One glutamate on a helix of the target faces two positively charged side chains from the antibody's heavy chain. It belongs to an acidic stretch at the centre of the binding site, and the antibody wraps around that stretch with loops from both chains. The target is an HPF/RaiA family ribosome-associated protein from an Acidobacteriota bacterium.

Target sequence: MAKVTFTVNELHASDPGLAQELETEISSAAERSDPRRSLDCRILVDHDLEGRPARVRVQFERPGWVKSFGVSLNQPLSDVRQAAEGVLGSR

Starting antibody, heavy and light variable domains: VH: EVQLVESGGGLVQPGGSLRLSCAASGFTFSIYQMNWVRQAPGKGLEWVANIYSSRSSTYYVDSVRGRFTISRDNAKNSLYLQMNSLRAEDTAVYYCARLSRKKDGTVELLLDYWGQGTLVTVSS VL: DIQMTQSPSTLSASVGDRVTITCRASQSVGSWLAWYQQKPRKAPKLLIYKASTLQSGVPSRFSGSGSGTEFTLTISSLQPDDFATYYCQQLLDPPYTFGGGTKVEIK

Predicted structure:
């Protein structure tokens, strides 16, 4: 069973529904990609020039290993799942 | 108290259309994913569709894809299922269900609250 | 799509019996599995989520076990209120498929 620990999720304050849905999609992708390994995850929000949330960066961490990807807030959550699976399936 | 109340079921001819509604109360509707699950008379449960709370992303069982559209109006605390090109095999009780997320070290999903169901009969 | 297979389809039992129902997934679902109870003409009621965690208000005679592809629901001492149909559901990947159901009947 893949265990994903969300050490930071910056969306919880501003968009708690999206925060929860991203955690769910990332957790599902981790189980499908590598069910035997645990990882830490940070969900970070980039803002546009007007200070509004525009992009989400997802950062995975293990000892000696860091990978990340970004998605626009307008992307379908299925795209987030696919991106996470791609990153977790690579070395 | 969480309540989900389905409506809009009825008798319709094959090829017809019907719109189901689910009125939600007793919880913050806008932060929960919502599902439709159906049950043909005398048969088991079949998951039909899911809609996300924040991005309106949707998933469907293959047999209804292209014919059914799940939607929601968060201002009215309402979930909908537009059913087009209905077939006899769509005859079922349709349940509205809340998809809840719990976190205890890991993320987990469950359908914790269900409505009473509304019957759709597709018959010549 | 992940297929869920329940066995048995029908089970006859007496009050006081230990009842075991099994659910098999066509591919691993980890612990992303729930169990529901349904009585005639009523909506399903959640019993267990995350394969083994008991929902609040559900009697402790119900328990769930398993991970990956094989799961069990156990009723340690069957009570009159437990005659019903039971369903498993995987919640890892849509479509969130149900098992075919197990009807528990009075012997």
């Amino acid at each position: 069973m893949a265990k994903v620990t969300f050490t930071v999720n910056e969306l919880h304050a501003s968009d708690p529904g999206l925060a929860q849905e991203l955690e769910t999609e990332i957790s599902s992708a981790a189980e499908r990609s590598d069910p035997r390994r645990s990882l830490d995850c940070r969900i970070l929000v980039d803002h546009d020039l007007e200070g509004r949330p525009a992009r989400v960066r997802v950062q995975f961490e293990r000892p000696g290993w860091v990978k990340s990807f970004g998605v626009s807030l307008n992307q379908p959550l299925s795209d987030v799942r696919q991106a996470a699976e791609g990153v977790l399936g690579s070395r | 108290e969480v309540q989900l109340v389905e409506s809009g079921g009825g008798l319709v001819q094959p090829g017809g259309s019907l719109r189901l509604s689910c009125a939600a109360s007793g919880f913050t509707f806008s932060i929960y994913q919502m599902n439709w699950v159906r049950q043909a008379p005398g048969k088991g449960l079949e998951w039909v569709a899911n809609i996300y709370s924040s991005r309106s992303s949707t998933y469907y069982v293959d047999s209804v894809r292209g014919r059914f559209t799940i939607s929601r109006d968060n201002a009215k605390n309402s979930l909908y299922l537009q059913m087009n090109s209905l077939r006899a095999e769509d005859t079922a009780v349709y349940y509205c269900a809340r998809l809840s997320r719990k976190k205890d070290g890991t993320v987990e999903l469950l359908l914790d609250y269900w409505g009473q169901g509304t019957l759709v009969t597709v018959s010549s | 799509d992940i297929q869920m297979t329940q066995s048995p389809s029908t089970l006859s039992a007496s009050v006081g019996d230990r009842v075991t129902i099994t659910c098999r997934a066509s591919q691993s679902v980890g612990s992303w599995l729930a169990w529901y109870q349904q009585k005639p003409r009523k909506a399903p009621k959640l019993l267990i989520y995350k394969a083994s965690t008991l929902q609040s208000g559900v009697p402790s005679r119900f328990s769930g076990s398993g991970s990956g592809t094989e799961f069990t629901l156990t009723i340690s001492s069957l009570q009159p209120d437990d005659f019903a149909t039971y369903y498993c559901q995987q919640l890892l990947d849509p479509p969130y498929t149900f098992g075919g159901g197990t009807k528990v009947e009075i012997k």

Residues are numbered sequentially along each chain. The glutamate is target E23, and its two partners are heavy R101 and K103, in the third heavy-chain loop (CDR-H3). Nearby, the second heavy loop (CDR-H2) covers target E21, E25 and L77 through Y52, S53 and R55. The light chain reaches S27, S28 and R32 through W32 and L92, while its D93 forms salt bridges with R32 and R81. The target's first strand, including K3, lies beside CDR-H3.

Every structure here is a computed model, and each change in binding is predicted, not measured.

### Round 1: heavy S53M/R55E

Both mutations fall in CDR-H2. In the starting design, S53 hydrogen-bonds to target E21 through both its backbone and its side chain. R55 lies against L18, L73, N74, Q75 and L77, and its side chain hydrogen-bonds to the backbone of S72 through Q75.

Introducing S53M/R55E is predicted to lower binding to the target by a large margin, so the starting design remains the current lead. The model does not place the new side chains reliably. A likely reason is that methionine cannot replace serine's side-chain hydrogen bond, while glutamate is shorter than arginine and carries the opposite charge.

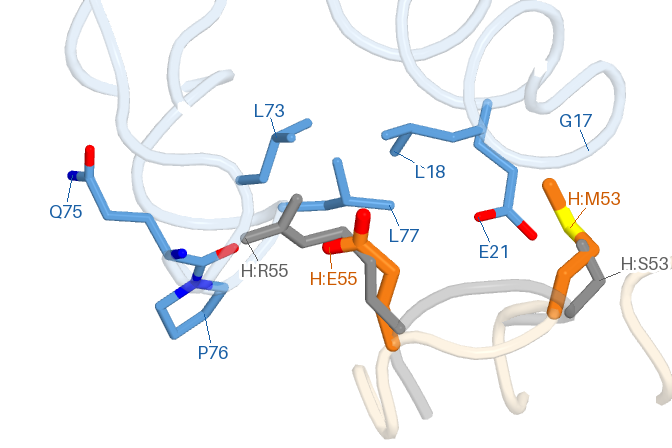
Heavy S53M/R55E laid onto the earlier design's pose, near target E21, L73 and L77, with the old side chains in gray, the new ones in orange and the target's residues in blue. Dashes in these pictures mark polar contacts in a single prediction; the text follows the consensus of the predictions, so the two can differ.

### Round 2: heavy Q33N with light D93E

Heavy Q33, in CDR-H1, makes only marginal contact with target E21. Light D93, in CDR-L3, rests against R32 and forms salt bridges with R32 and R81.

Q33N/D93E within the binding region of the binder is predicted to disfavor binding to the target, and the current lead stays unchanged. The new contacts cannot be read with confidence. D93E keeps the negative charge, so its added length may be what fits poorly, but the pair does not show which mutation matters.

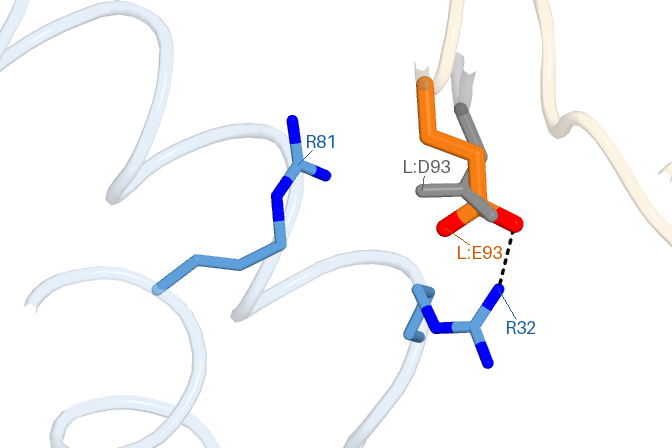
Light D93E beside target R32 and R81.

### Round 3: heavy Y52R with light W32Y

Heavy Y52 packs against target E21, E25 and L77 and hydrogen-bonds to E25. Light W32, in CDR-L1, covers S27 and S28.

The effect of Y52R/W32Y on target engagement is predicted to be a large reduction relative to the current lead, which is kept. Neither new side chain has a dependable position. Arginine brings a positive charge towards two glutamates, yet that does not rescue the pair; the lost aromatic surface at both positions is a plausible cause.

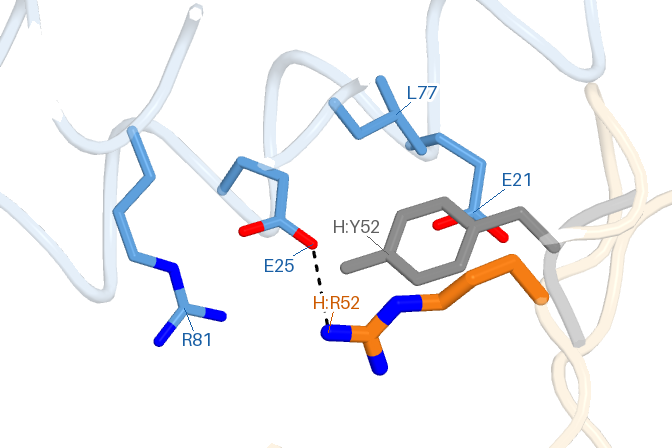
Heavy Y52R near target E21, E25, L77 and R81.

### Round 4: heavy V107I with light W32F

Heavy V107, in CDR-H3, sits against target T24 and S27. Light W32 again provides the cover over S27 and S28.

Introducing V107I/W32F is predicted to lower binding to the target greatly, and the lead does not change. The model gives no trustworthy contacts for either replacement. Both mutations are conservative in character but change size, which suggests that these positions are sensitive to fit. Their separate contributions remain unknown.

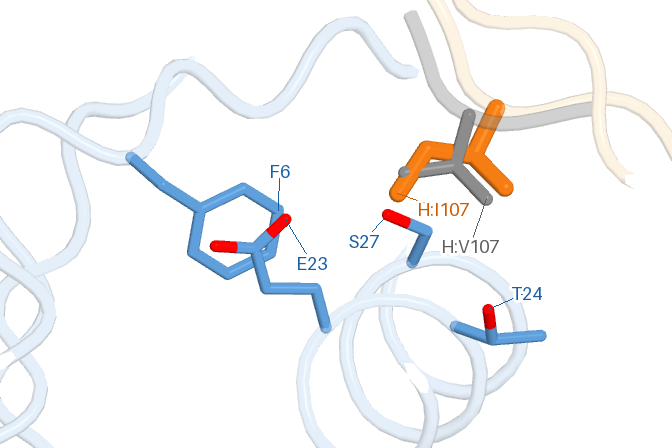
Heavy V107I near target F6, E23, T24 and S27.

### Round 5: heavy R55N with light D93E

Heavy R55 returns to the test, with its contacts to L18, L73, N74, Q75 and L77 and its hydrogen bonds to the target backbone. Light D93 again contributes its salt bridges with R32 and R81.

R55N/D93E within the binding region of the binder is predicted to disfavor binding to the target strongly. The current lead stands. The replacement contacts are unresolved. Asparagine is polar but shorter than arginine and uncharged, so it probably cannot cover the same span of the target.

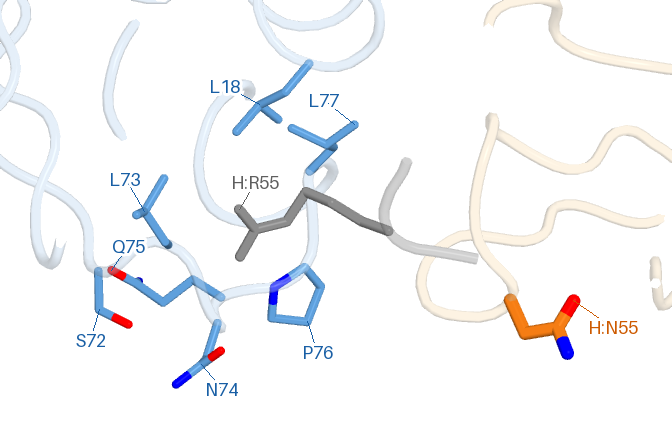
Heavy R55N laid onto the earlier design's pose, near target L18, L73, N74 and Q75.

### Round 6: heavy Y52K/V107A

Here Y52, with its contacts to E21, E25 and L77, changes together with V107, which touches T24 and S27.

The effect of Y52K/V107A on target engagement is predicted to be a reduction relative to the current lead, which carries on unchanged. The modelled positions of both new residues are uncertain. Lysine could complement the nearby glutamates, but it lacks tyrosine's aromatic ring, and alanine offers less nonpolar surface than valine. Either loss could contribute.

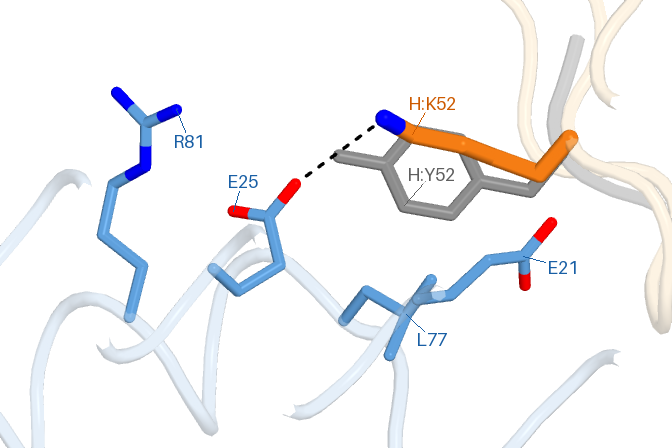
Heavy Y52K near target E21, E25, L77 and R81.

### Round 7: heavy I31L with light S28T

Heavy I31, in CDR-H1, lies at the margin of the interface, near target G17 and Q20. Light S28, in CDR-L1, has a similarly slight contact with E31.

Introducing I31L/S28T is predicted to leave binding to the target intact, and the current lead is retained. L31 now packs against P16, while T28 has no steady contact. Elsewhere, the backbone of light L92 gains a hydrogen bond to R32, and heavy R55 loses its packing against L73. Swapping one nonpolar side chain for another, and one small hydroxyl residue for another, probably changes little overall.

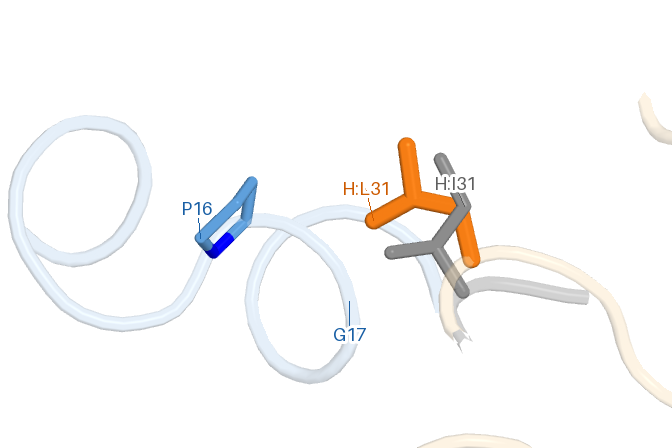
Heavy I31L near target P16 and G17.

### Round 8: heavy S53N/R55V

The two CDR-H2 positions from the first round change again: S53, bonded to E21, and R55, which spans the target's L73–Q75 loop.

S53N/R55V within the binding region of the binder is predicted to disfavor binding to the target by a wide margin. The lead is unchanged. No reliable contacts emerge for N53 or V55. Valine has neither the reach nor the hydrogen-bonding groups of arginine, which may explain much of the loss, although N53 could add to it.

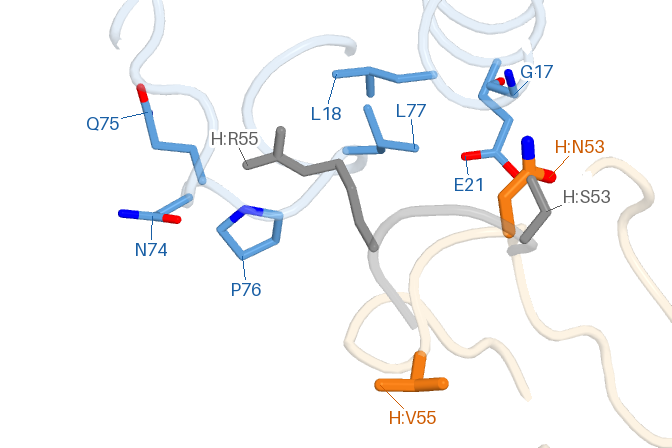
Heavy S53N/R55V laid onto the earlier design's pose, near target L18, E21, N74 and Q75.

### Round 9: heavy S53T/G105V

S53 makes its usual hydrogen bonds to E21. G105, in CDR-H3, comes only lightly into contact with target K3 and V4.

The effect of S53T/G105V on target engagement is predicted to be a reduction relative to the current lead, which therefore stays. The model leaves both new contacts unsettled. Threonine retains a hydroxyl, so losing that group cannot be the explanation; added bulk at one or both positions is a reasonable suspect.

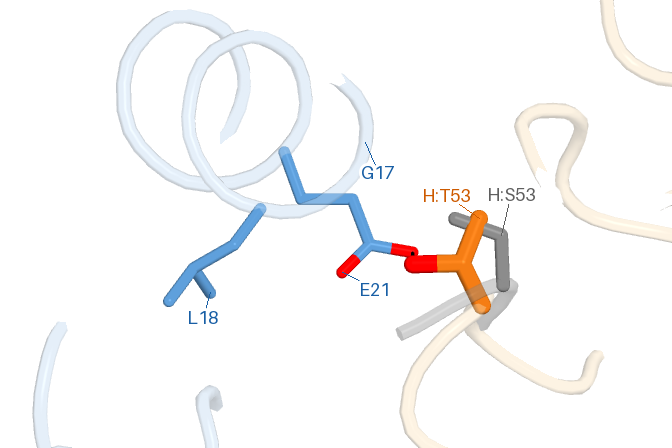
Heavy S53T near target G17, L18 and E21.

### Round 10: heavy T106E with light P94L

Heavy T106, in CDR-H3, packs against target K3. Light P94, in CDR-L3, only grazes R81.

Introducing T106E/P94L is predicted to raise binding to the target. Both mutations are carried forward in the new current lead. E106 lies lightly against M1 and K3, L94 still grazes R81, and heavy R55 no longer packs against L18. The negative charge of E106 near positively charged K3 may help, but the two mutations are not separated.

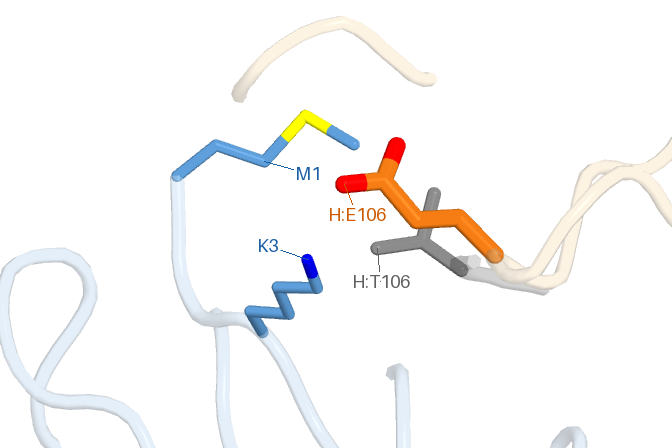
Heavy T106E near target M1 and K3.

### Round 11: light S28H/D93P

Light S28 has its slight contact with target E31, and D93 holds its salt bridges with R32 and R81.

S28H/D93P within the binding region of the binder is predicted to disfavor binding to the target, leaving the current lead in place. The new contacts are not well defined. Proline has no charge with which to answer the two arginines, a likely cost, though the effect of H28 cannot be excluded.

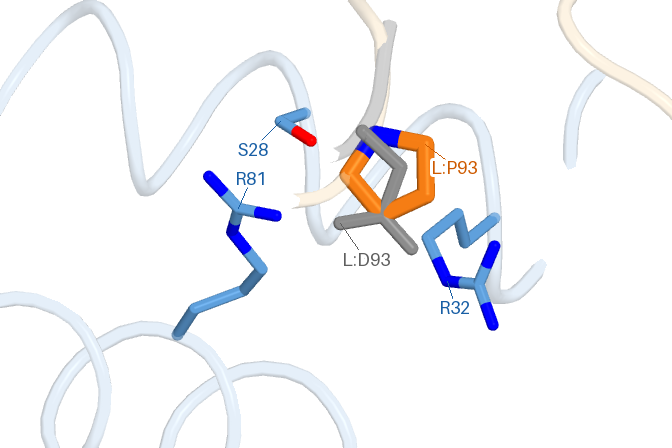
Light D93P near target S28, R32 and R81.

### Round 12: heavy R101Y

Heavy R101, in CDR-H3, packs against target Q20 and forms a salt bridge with E23. It changes alone.

The effect of R101Y on target engagement is predicted to be an improvement relative to the current lead, and R101Y is carried forward. Y101 still packs against Q20 and replaces the salt bridge with a hydrogen bond to E23. Heavy I31 now also contacts G17, and V107 reaches E23. Tyrosine probably suits this spot because it combines aromatic surface with a polar group.

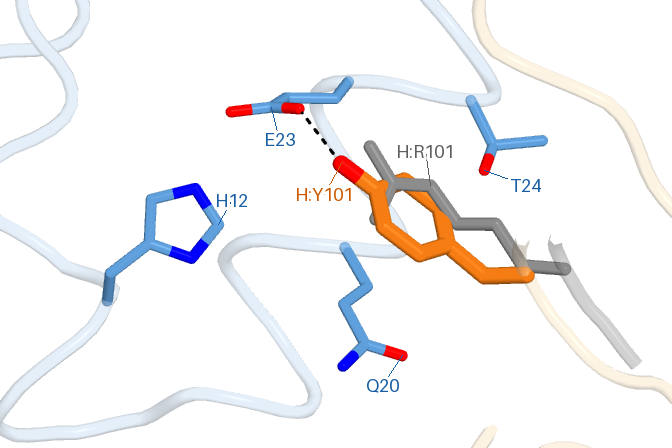
Heavy R101Y near target H12, Q20, E23 and T24.

### Round 13: light L94M

Light L94, introduced with T106E, has only a glancing contact with target R81.

Introducing L94M is predicted to leave binding to the target intact, so L94 remains in the current lead. M94 touches both E25 and R81, but only lightly. The two side chains are similar in size and both nonpolar, which fits the small effect.

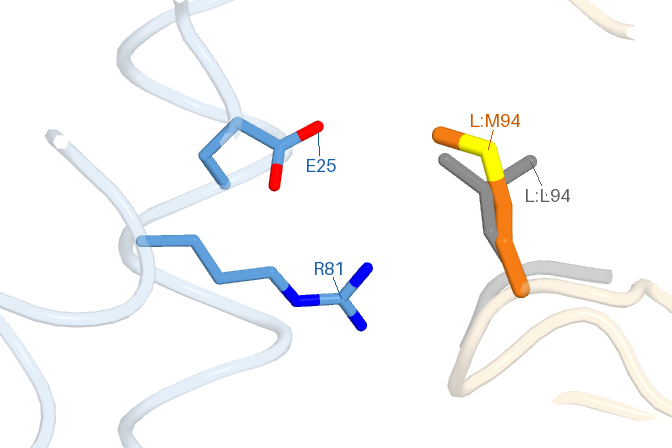
Light L94M near target E25 and R81.

### Round 14: heavy D104Q

Heavy D104 lies in CDR-H3 but has no steady contact with the target.

D104Q within the binding region of the binder is predicted to have a neutral influence on binding to the target, and the current lead keeps D104. Q104 also makes no steady contact. Removing a negative charge here appears to matter little, presumably because the side chain does not engage the target.

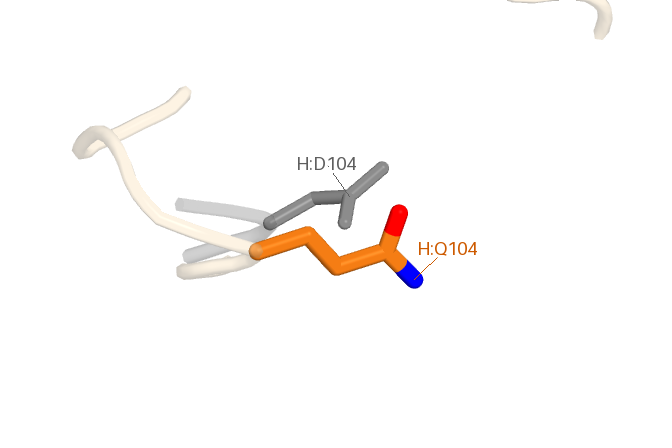
Heavy D104Q, with no target residue close enough to be drawn.

### Round 15: heavy Y52R/V107H

Y52 retains its packing against E21, E25 and L77 and its hydrogen bond to E25. In the current lead, V107 contacts E23, T24 and S27.

The effect of Y52R/V107H on target engagement is predicted to be a large reduction relative to the current lead, which is retained. The contacts of R52 and H107 remain unclear. The pair gives up an aromatic side chain at one position and a compact nonpolar one at the other, and either change may be harmful.

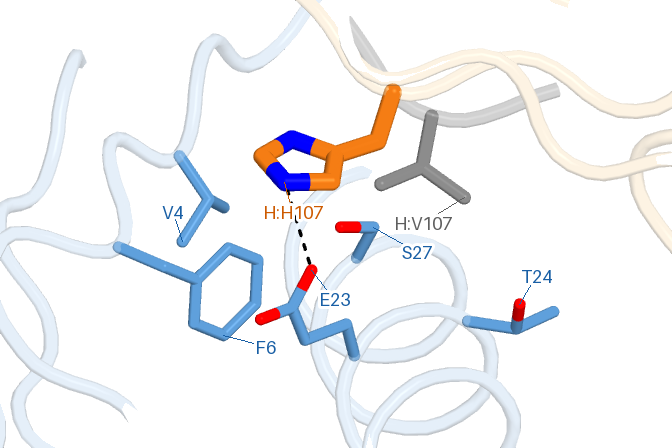
Heavy V107H near target V4, F6, E23, T24 and S27.

### Round 16: heavy K103Y/L110M

Heavy K103 forms a salt bridge with target E23. L110, also in CDR-H3, makes no steady contact with the target.

Introducing K103Y/L110M is predicted to raise binding to the target, and both mutations enter the current lead. The side chain of Y103 hydrogen-bonds to the backbone of V4 and F6 and packs against F6, while M110 still has no steady contact. E106 now packs against M1, and light D93 loses its salt bridge with R32 but keeps the one with R81. Aromatic Y103 against nonpolar F6 is the likelier source of the gain, though L110M is not tested alone.

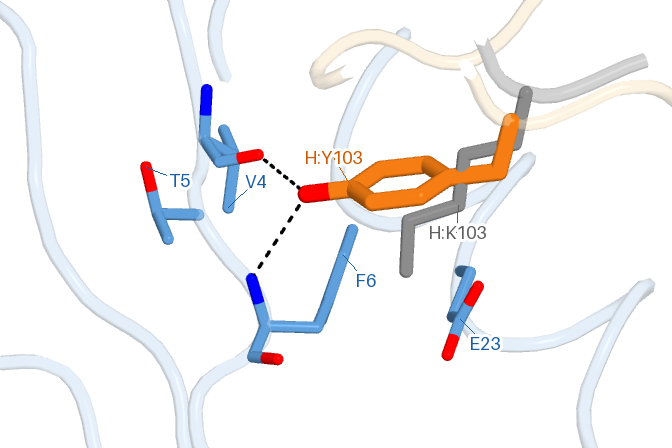
Heavy K103Y near target V4, T5, F6 and E23.

### The overall best design

The overall best design combines heavy R101Y, K103Y, T106E and L110M with light P94L. Its predicted binding is far better than that of the starting design, and the modelled interface carries moderate confidence.

Final antibody, heavy and light variable domains: VH: EVQLVESGGGLVQPGGSLRLSCAASGFTFSIYQMNWVRQAPGKGLEWVANIYSSRSSTYYVDSVRGRFTISRDNAKNSLYLQMNSLRAEDTAVYYCARLSYKYDGEVELMLDYWGQGTLVTVSS VL: DIQMTQSPSTLSASVGDRVTITCRASQSVGSWLAWYQQKPRKAPKLLIYKASTLQSGVPSRFSGSGSGTEFTLTISSLQPDDFATYYCQQLLDLPYTFGGGTKVEIK

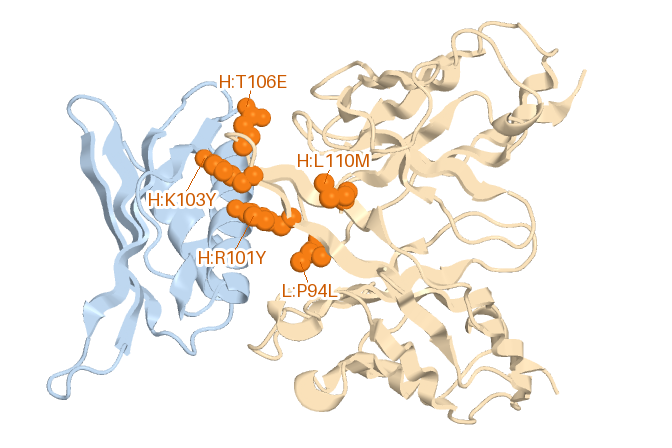
The whole final complex, with the target in pale blue, the binder in pale orange and the side chains that differ from the start as orange spheres.

### What this target wants from a binder

Around target E21, E25 and L77, the predictions favor an aromatic residue that can also hydrogen-bond, as heavy Y52 does. Arginine and lysine both fare worse there, despite the acidic surroundings, though always alongside another mutation. Heavy 53 favors a small serine that bonds to E21; methionine, asparagine and threonine all appear in weaker pairs. Heavy 55 favors a long, positively charged arginine that can reach the backbone of the target's loop. Glutamate, asparagine and valine are best avoided, again with the caution that each was paired.

In CDR-H3, the clearest lesson is at heavy 101, where tyrosine alone improves on arginine beside Q20 and E23. A second tyrosine at 103 appears to suit F6 and the neighbouring strand backbone, and glutamate at 106 may suit the area around M1 and K3, but both arrived with partners. Valine at 107 is the safest choice against E23, T24 and S27, since pairs containing isoleucine, alanine or histidine all do worse.

On the light chain, the predictions favor tryptophan at 32 over S27 and S28, and aspartate at 93 facing R32 and R81. Smaller aromatics at 32, and glutamate or proline at 93, occur only in weaker pairs. Light 94 tolerates leucine or methionine, and heavy 104 tolerates a change of charge. Overall, the predictions favor keeping the close-fitting CDR-H2 and light-chain contacts while using CDR-H3 to add aromatic surface that can also hydrogen-bond, instead of relying on positive charge alone to answer the target's glutamates.